Mutating a nanobody against a mycobacterial ABM domain

The target is an ABM domain-containing protein from Mycobacteriaceae: MAITVLLELRFKPESVAAARELFGRALQDTRNFEGNLVTDVIIDEADEAHWIIYERWDSVEHDEAYRAFRAAEGRLVDLPALLAEPAVKTRYLDSDV

The starting nanobody, numbered sequentially like the target, was: QVQLQESGGGLVQAGGSLRLSCAASAATFSDYIMGWYRQAPGKERAAAAAAGPSGASNAADSVKGRFTISRDNAKNTVYLQMNSLKPEDTAVYYCAALSDSEIVWSYWGQGTQVTVSS

Predicted structure:
């Protein structure tokens, strides 16, 4: 069953350009990863350092496989230094409301 | 407040095998991504393998096909089976844990030395 993931990122103000370069490359892997349906970067109108990565995955298992990739071969070693605070990832289910 | 303790390191000849274990003290171990990292002399700590809560796993290209990560959620333990060991696998191996809601590793073990002799 398809799911939505929101990854909330708050970058250091001086690191926004580096973040764009990093995610410009990294999200190519994400969009090509098995089970990725959508990956969009949306940026807070009032704060260019505040991003949401909107993702849809075919299943929880596809999301978990992608996260394991990012924990090992696909690790973004430069990402932690760009963040002003820890990133937050939340998984959401679809609703019929 | 997760404590991680590695074991199983040692000296082994090239071509040999070792199995590392990492015991975790977390009540919610099954919610964490578990990983093995290694740091060779003079190098930065690098990922070797990781496994998610349901067992989905990934390994770095340099060890793919030789190292297998597995986990036993009932025993709060993650393993690294290392086969066909090479001298370049010599490193301190660290167990690490990451909450599924985070992308920065939250907890690290103290490390276990693996030495592969030629």
């Amino acid at each position: 069953m398809a799911i939505t993931v929101l990854l909330e990122l708050r970058f250091k103000p001086e690191s926004v350009a580096a973040a764009r370069e990093l995610f410009g490359r990294a999200l190519q892997d994400t969009r090509n990863f098995e089970g990725n349906l959508v990956t969009d970067v949306i940026i807070d109108e009032a704060d260019e350092a505040h991003w949401i990565i909107y993702e849809r995955w075919d299943s929880v298992e596809h999301d978990e496989a992608y996260r394991a990739f990012r924990a090992a071969e696909g690790r973004l070693v430069d990402l932690p230094a760009l963040l002003a605070e820890p990133a937050v990832k939340t998984r959401y289910l679809d609703s019929d409301v | 407040q997760v404590q991680l303790q590695e074991s199983g390191g040692g000296l082994v000849q090239a071509g040999g095998s070792l199995r590392l274990s990492c015991a975790a003290s977390a009540a919610t171990f099954s919610d964490y991504i578990m990983g093995w990292y290694r740091q060779a002399p003079g190098k930065e700590r690098a990922a070797a393998a990781a496994a998610g809560p349901s067992g989905a796993s990934n390994a770095a290209d340099s060890v793919k096909g030789r190292f297998t990560i597995s986990r036993d959620n009932a025993k709060n333990t993650v393993y690294l089976q290392m086969n066909s060991l090479k001298p370049e696998d010599t490193a301190v191996y660290y167990c690490a844990a990451l909450s599924d809601s985070e992308i920065v590793w939250s907890y690290w073990g103290q490390g276990t030395q693996v030495t592969v002799s030629s």

All structures and binding changes here were computed, not measured, and reflect how a predictive model judged each variant's interface.

In the first round, Ile33Met/Ala56Phe/Ala59Arg scored below the starting design, which remained the template for further mutation. The model could not place the variant reliably. Ala56 in CDR2 had rested against the target's helical Glu64 and Ala65, while Ile33 and Ala59 only grazed the surface. A phenyl ring may have crowded that helix, but the three effects could not be separated.

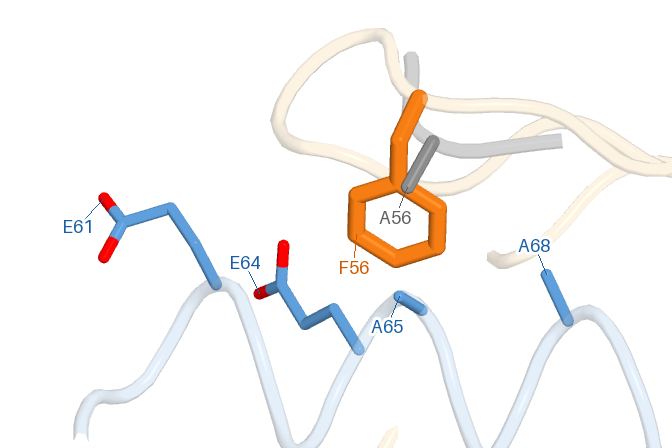
Ala56Phe beside target Glu61, Glu64, Ala65 and Ala68, with the old side chain gray, the new one orange and target residues blue. Here and below, any dashes link polar atoms that lie close in one sampled model; the description keeps to bonds found in a majority of the models.

Gly52Ala was predicted to boost binding greatly and became the template. In CDR2, Gly52 had only brushed the target's Ala68, whereas alanine packed against Glu64. The added methyl group probably filled a small gap, and may also have steadied the loop, since alanine allows fewer backbone conformations than glycine.

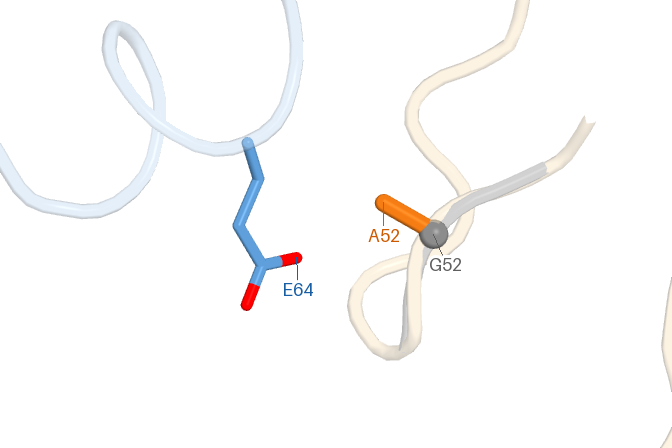
Gly52Ala beside target Glu64.

Ile33Tyr was predicted to be severely damaging and was dropped. Both side chains at this CDR1 position lay against the target's Arg67. Elsewhere, the nanobody's Ala56 lost its contact with Ala65, while its Asp100 gained a backbone hydrogen bond to Lys89 and its Ile103 reached Leu7. These shifts did not account for so large a decline.

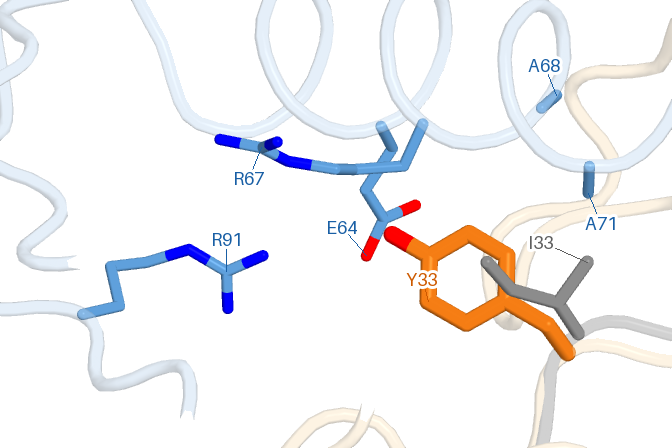
Ile33Tyr with target Glu64, Arg67, Ala68, Ala71 and Arg91.

With Trp105Phe, predicted binding was essentially unchanged, and the template stayed. Either ring at this CDR3 position covered the target's Ala71, suggesting that the smaller one was enough for that methyl group. Nearby, the nanobody's Asp100 exchanged its salt bridge to Lys89 for a backbone hydrogen bond, and its Ile103 picked up Leu7.

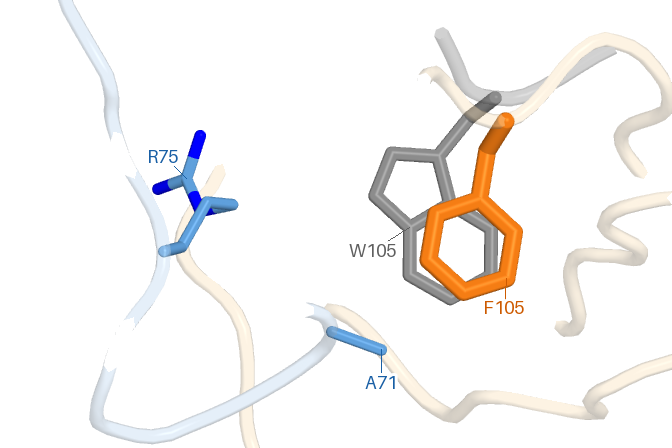
Trp105Phe with target Ala71 and Arg75.

Ala52Gly/Ala56Val/Leu98Met/Glu102Asp scored far below the template. Restoring glycine removed the packing against the target's Glu64, the likeliest cause given the second round. Val56 kept the contact with Ala65. In CDR3, Met98 just reached the target's Ala71, and the shorter Asp102 lost a marginal contact with Ala87.

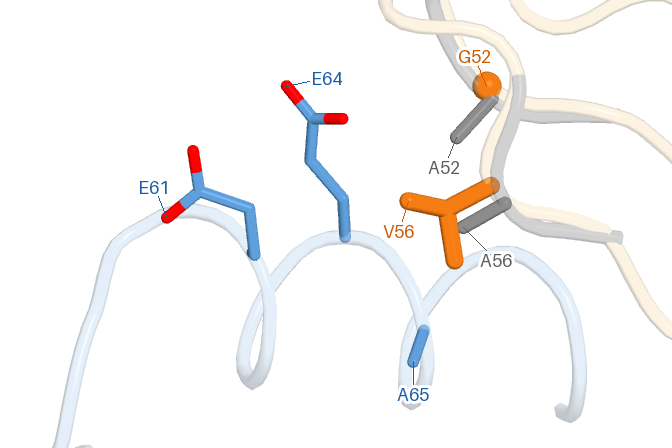
Ala56Val and Ala52Gly near target Glu61, Glu64 and Ala65.

Ala56Ile/Asp100Pro/Trp105Phe was predicted to be advantageous and became the template. Ile56 extended along the target helix to touch Glu61 as well as Ala65. In CDR3, Pro100 gave up aspartate's salt bridges to the target's Arg67, Lys89 and Arg91, but made a backbone hydrogen bond to Lys89. Phe105 still covered Ala71, and the nanobody's Ile103 added contacts with Leu7 and Lys89. Since Trp105Phe alone had been neutral, wider packing at 56 or a stiffer loop at 100 plausibly helped. The salt bridges appeared dispensable in this combination.

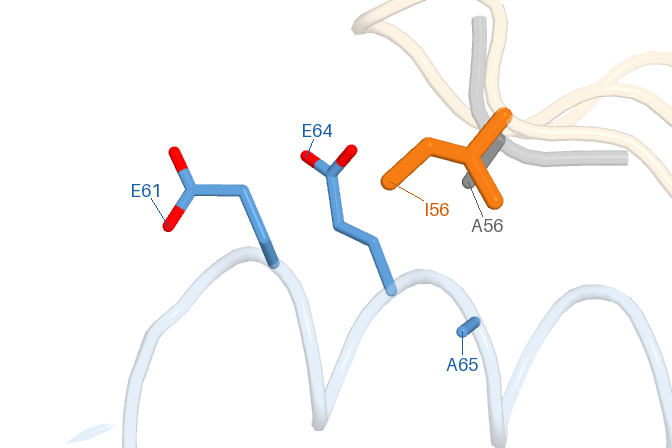
Ala56Ile with target Glu61, Glu64 and Ala65.

Ile33Met/Ser54Lys/Asn58Trp was much less likely to bind, by the model. Met33 added a contact with the target's Ala68, but Lys54 lost serine's side-chain hydrogen bond to Glu64, despite its complementary charge. Asn58 in CDR2 had nestled against target Ala68, Phe69 and Ala72 while hydrogen bonding to the Glu73 backbone. Tryptophan touched only Ala72 and Glu73, with a different hydrogen bond. The nanobody's Ala50 also left Ala71 and its Asp61 left Glu73, suggesting that the bulkier residues pushed this face away.

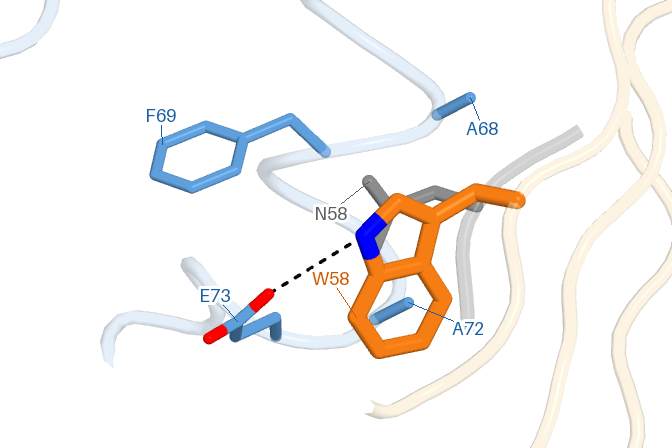
Asn58Trp with target Ala68, Phe69, Ala72 and Glu73.

Ile33Tyr, tried on the current template, was predicted to be tolerated but was not adopted. The ring lay against the target's Glu64 as well as Arg67, while the nanobody's Ser54 lost its backbone hydrogen bond to Glu64, perhaps an even trade. The contrast with the third round showed how much a mutation's predicted effect could depend on the surrounding sequence.

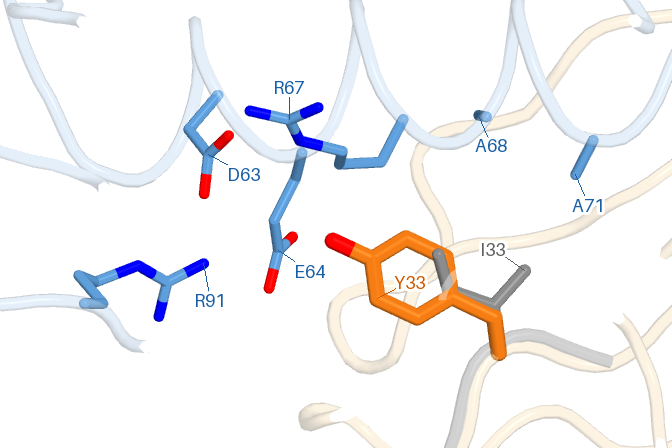
Ile33Tyr with target Asp63, Glu64, Arg67, Ala68, Ala71 and Arg91.

Ala52Asn/Ile56Tyr/Asn58Trp/Ile103Phe was predicted to diminish binding sharply, and no dependable complex emerged. All four mutations enlarged residues already in contact. Three lay along the target helix, while Ile103 in CDR3 had fitted against target Leu7, Leu79, Ala87 and Lys89. Crowding was a plausible cause, though no single site could be blamed.

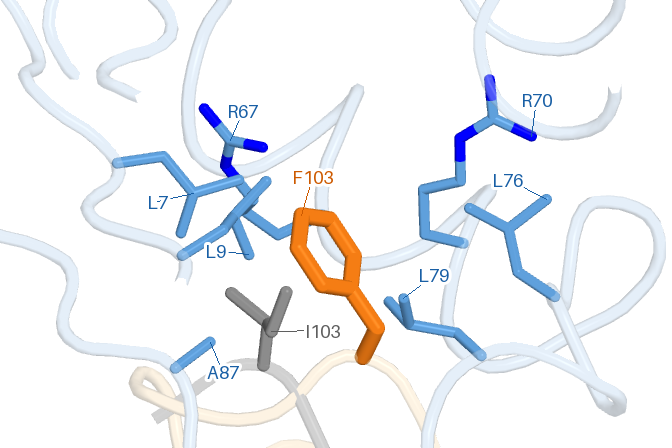
Ile103Phe among target Leu7, Leu9, Arg67, Arg70, Leu76, Leu79 and Ala87.

Thr28Asp left predicted binding about the same, so the template was kept. Neither residue at this CDR1 position made a lasting contact with the target, and the new negative charge apparently had nothing to attract or repel.

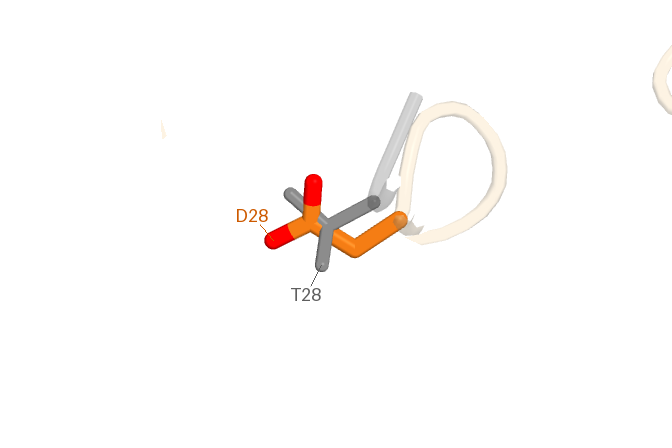
Thr28Asp, with no target residue close enough to be drawn.

Thr28Asp/Ile33Tyr/Leu98Phe/Ser99Gly scored above the template and replaced it. Phe98 in CDR3 packed against the target's Ala71, which leucine had not steadily reached, and Tyr33 spanned Glu64 and Arg67. Asp28 and Gly99 made no stable contact. The nanobody's Pro53 gained packing on Glu64, although its Pro100 lost the hydrogen bond to Lys89 and its Ile103 left Leu79. The first two mutations had each been neutral on the same template, which pointed to the new ring at 98, the flexibility of Gly99 or an effect of the combination.

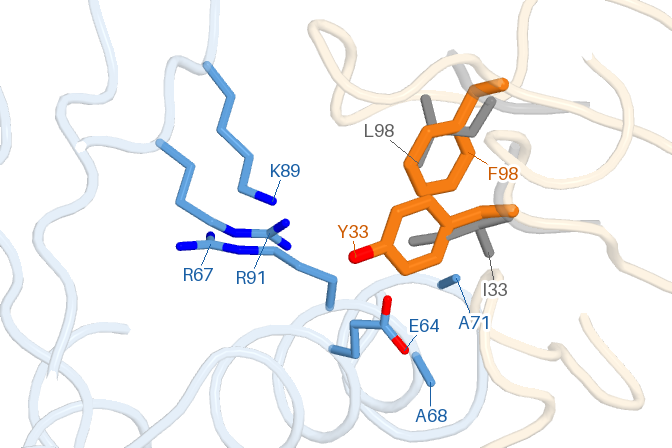
Ile33Tyr and Leu98Phe with target Glu64, Arg67, Ala68, Ala71, Lys89 and Arg91.

Pro53Ile greatly reduced predicted binding and left the model without a reliable pose. Proline had packed against the target's Glu64 from between the nanobody's Ala52 and Ser54, which both engaged that same residue. Isoleucine is also nonpolar, so the loss suggested that proline's compact shape or its restraint on the CDR2 backbone mattered.

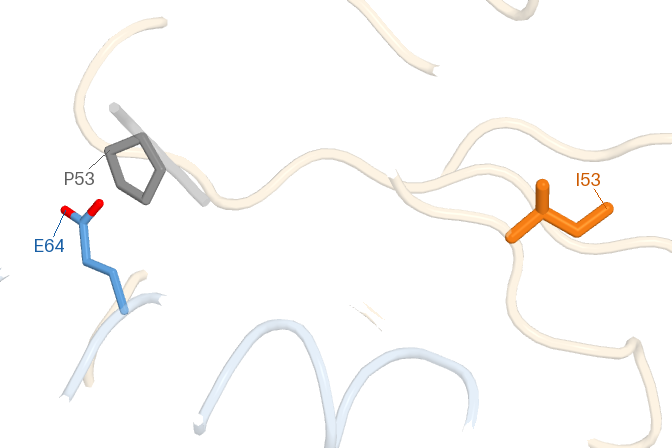
Pro53Ile near target Glu64, with the variant laid onto the earlier design's pose.

Asp31Ser/Pro100Asp/Val104Phe/Phe105Trp was less likely to bind, by the model, despite new contacts in CDR3. Phe104 reached the target's Leu79 and Leu83 in addition to Pro80, Trp105 hydrogen bonded to the Ala71 backbone, and Asp100 made a backbone hydrogen bond to Lys89 without recovering its salt bridges. Position 31 stayed out of contact. However, the nanobody's Tyr33 and Pro53 both lost their packing on Glu64, which may have outweighed the gains.

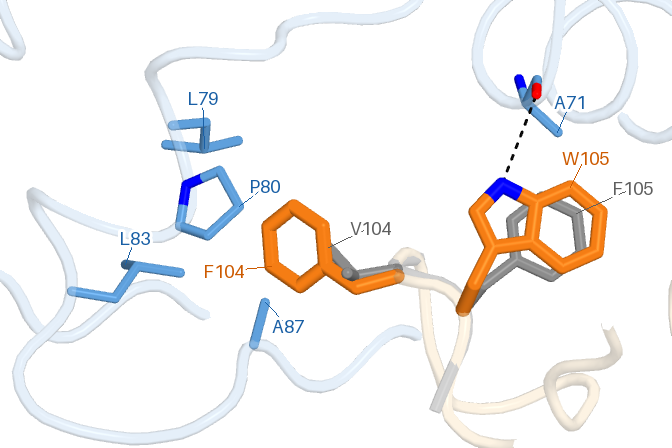
Val104Phe and Phe105Trp with target Ala71, Leu79, Pro80, Leu83 and Ala87.

Ile56Val/Asn58Asp/Pro100Ile scored far below the template, with no trustworthy pose. Valine shortened the side chain that had reached the target's Glu61, and isoleucine removed proline's restraint on CDR3. Aspartate is about the size of asparagine, but its side chain cannot donate a hydrogen bond to the target's Glu73 backbone, and its charge could be repelled by that glutamate. Any of these changes might have contributed.

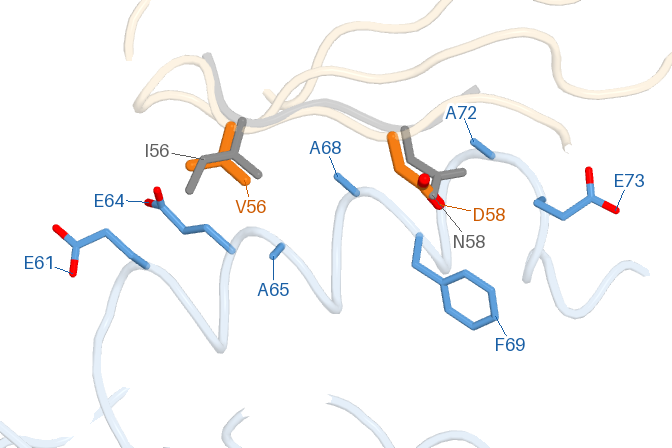
Asn58Asp and Ile56Val with target Glu61, Glu64, Ala65, Ala68, Phe69, Ala72 and Glu73.

Pro53Phe/Ser54Leu/Asn58Asp/Phe98Glu was predicted to be highly damaging, and the model could not settle on a complex. The variant replaced the CDR2 proline, removed the hydroxyl that bonded to the target's Glu64 and again put an acid near Glu73. It also swapped the ring covering the target's Ala71 for a charged group, probably a poor partner for a methyl.

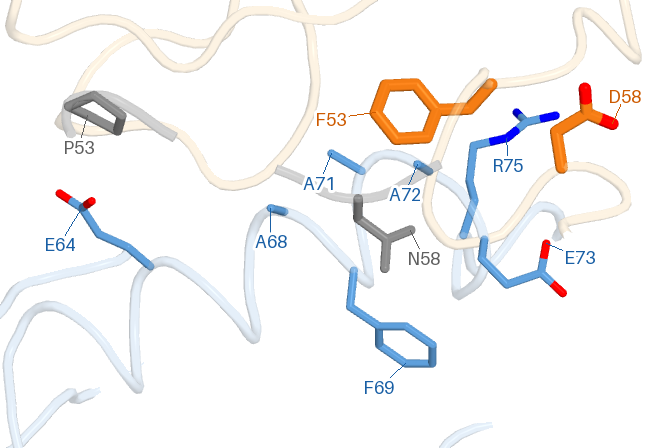
Asn58Asp and Pro53Phe with target Glu64, Ala68, Phe69, Ala71, Ala72, Glu73 and Arg75, the variant laid onto the earlier design's pose.

Predicted binding was reduced by Asp31Ser/Phe98Trp/Ser106Ala. Positions 31 and 106 made no steady contact before or after. Trp98 still covered the target's Ala71, but the nanobody's Phe105 moved from Ala71 to Pro86, its Val104 gained Leu79 and its Pro53 lost Glu64. The larger ring may have displaced its neighbor and shifted the fit.

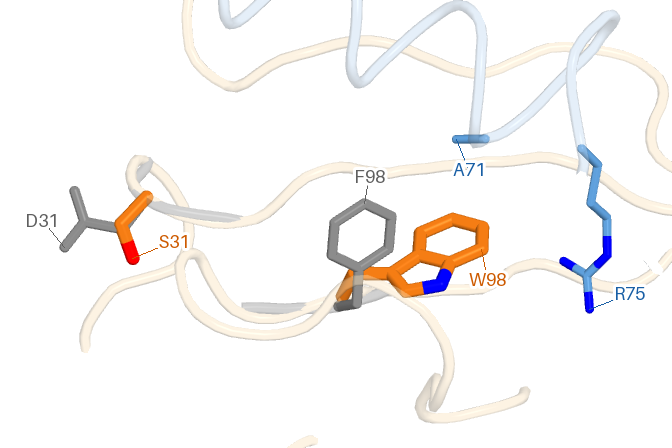
Phe98Trp and Asp31Ser, with target Ala71 and Arg75.

Asn58Tyr/Glu102Asp/Phe105Trp scored far below the template and gave no convincing pose. Glu102 had only skimmed the target's Ala87, and the two rings at 105 had been interchangeable on an earlier template. Suspicion therefore fell mainly on Tyr58, which put a large ring where a small amide had fitted against target Ala68, Phe69 and Ala72.

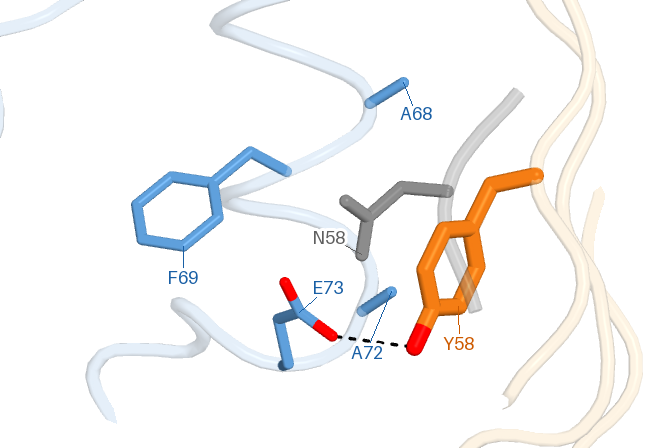
Asn58Tyr with target Ala68, Phe69, Ala72 and Glu73.

Tyr33Phe/Ala50Asp/Ser54Ala/Ser101Asn was predicted to diminish binding greatly, and its placement was uncertain. Asp50 brought charge to a CDR2 position that had packed against the target's Ala71, where burying it would probably be costly. Phe33 and Ala54 each lacked a hydroxyl, the latter forfeiting a hydrogen bond to Glu64. Ser101 had bonded backbone to backbone with the target's strand residue Lys89, which asparagine could in principle also do.

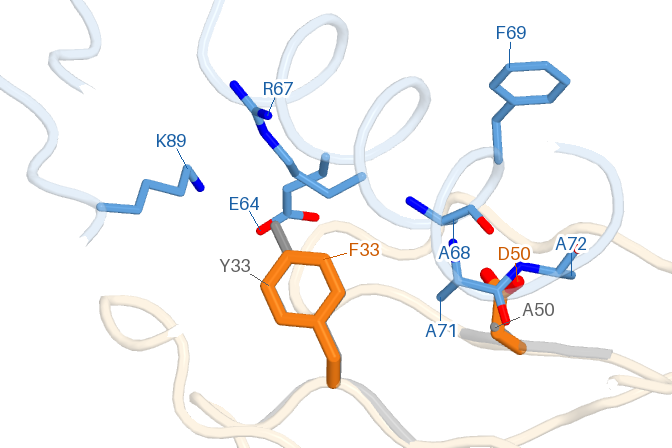
Tyr33Phe and Ala50Asp with target Glu64, Arg67, Ala68, Phe69, Ala71, Ala72 and Lys89, the variant laid onto the earlier design's pose.

Ile56Pro was much less likely to bind, by the model. Proline touched the target's Glu64 and Ala65 but no longer reached Glu61, and the nanobody's distant Val104 lost its contact with Pro80. Its ring may have bent CDR2 enough to tilt the whole binder.

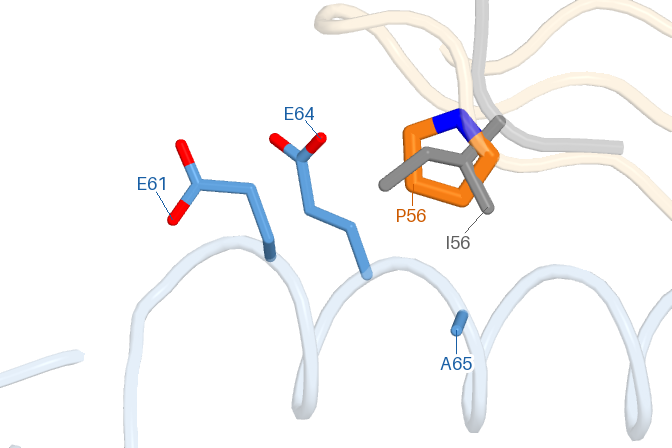
Ile56Pro with target Glu61, Glu64 and Ala65.

The best design was the template from the eleventh round, carrying Thr28Asp/Ile33Tyr/Gly52Ala/Ala56Ile/Leu98Phe/Ser99Gly/Asp100Pro/Trp105Phe. It scored far above the start, with a confidently predicted interface. Its sequence was: QVQLQESGGGLVQAGGSLRLSCAASAADFSDYYMGWYRQAPGKERAAAAAAAPSGISNAADSVKGRFTISRDNAKNTVYLQMNSLKPEDTAVYYCAAFGPSEIVFSYWGQGTQVTVSS

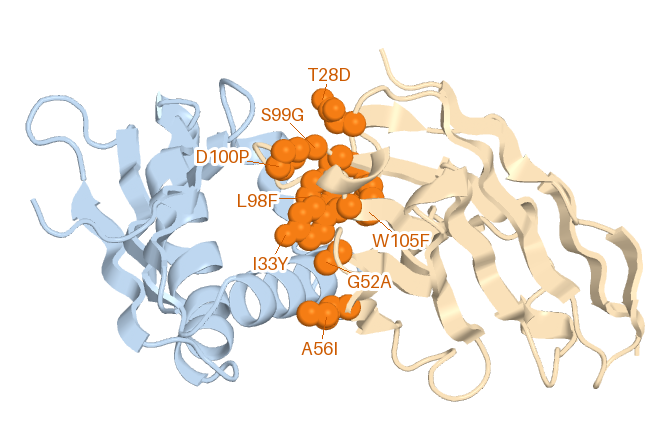
The whole final complex, with the target pale blue, the binder pale orange and side chains that differ from the start as orange spheres.

The predictions favored a close fit along the target helix from Glu61 to Ala71. Target Glu64 was best served by a compact CDR2, with Ala52 and Pro53 packing against it and Ser54 supplying hydrogen bonds. Alanine at 52 was the only mutation predicted to help on its own. The nanobody's Ile56 offered a branched nonpolar surface to Glu61 and Ala65, while its Tyr33 covered Glu64 and Arg67, though tyrosine suited only the later templates. The small amide of the nanobody's Asn58 fitted beside Ala68, Phe69 and Ala72 and bonded to the Glu73 backbone.

Around target Ala71, the model favored nonpolar cover from the nanobody's Ala50, Phe98 and Phe105. Framework residues Tyr37, Arg45, Ala47 and Asp61 held the target's stretch from Ala71 to Arg75. In CDR3, Ser101 paired with the backbone of target Lys89, while aliphatic Ile103 met Leu7, Ala87 and Lys89, and Val104 met Pro80. Salt bridges from position 100 were not required.

The predictions argued against glycine at nanobody position 52, isoleucine in place of Pro53 and proline at 56. With less certainty, because these came only in combinations, they also disfavored replacing Ser54 or Asn58, putting aromatic rings at 56, and placing acids at 50 or 98 against the target's Ala71.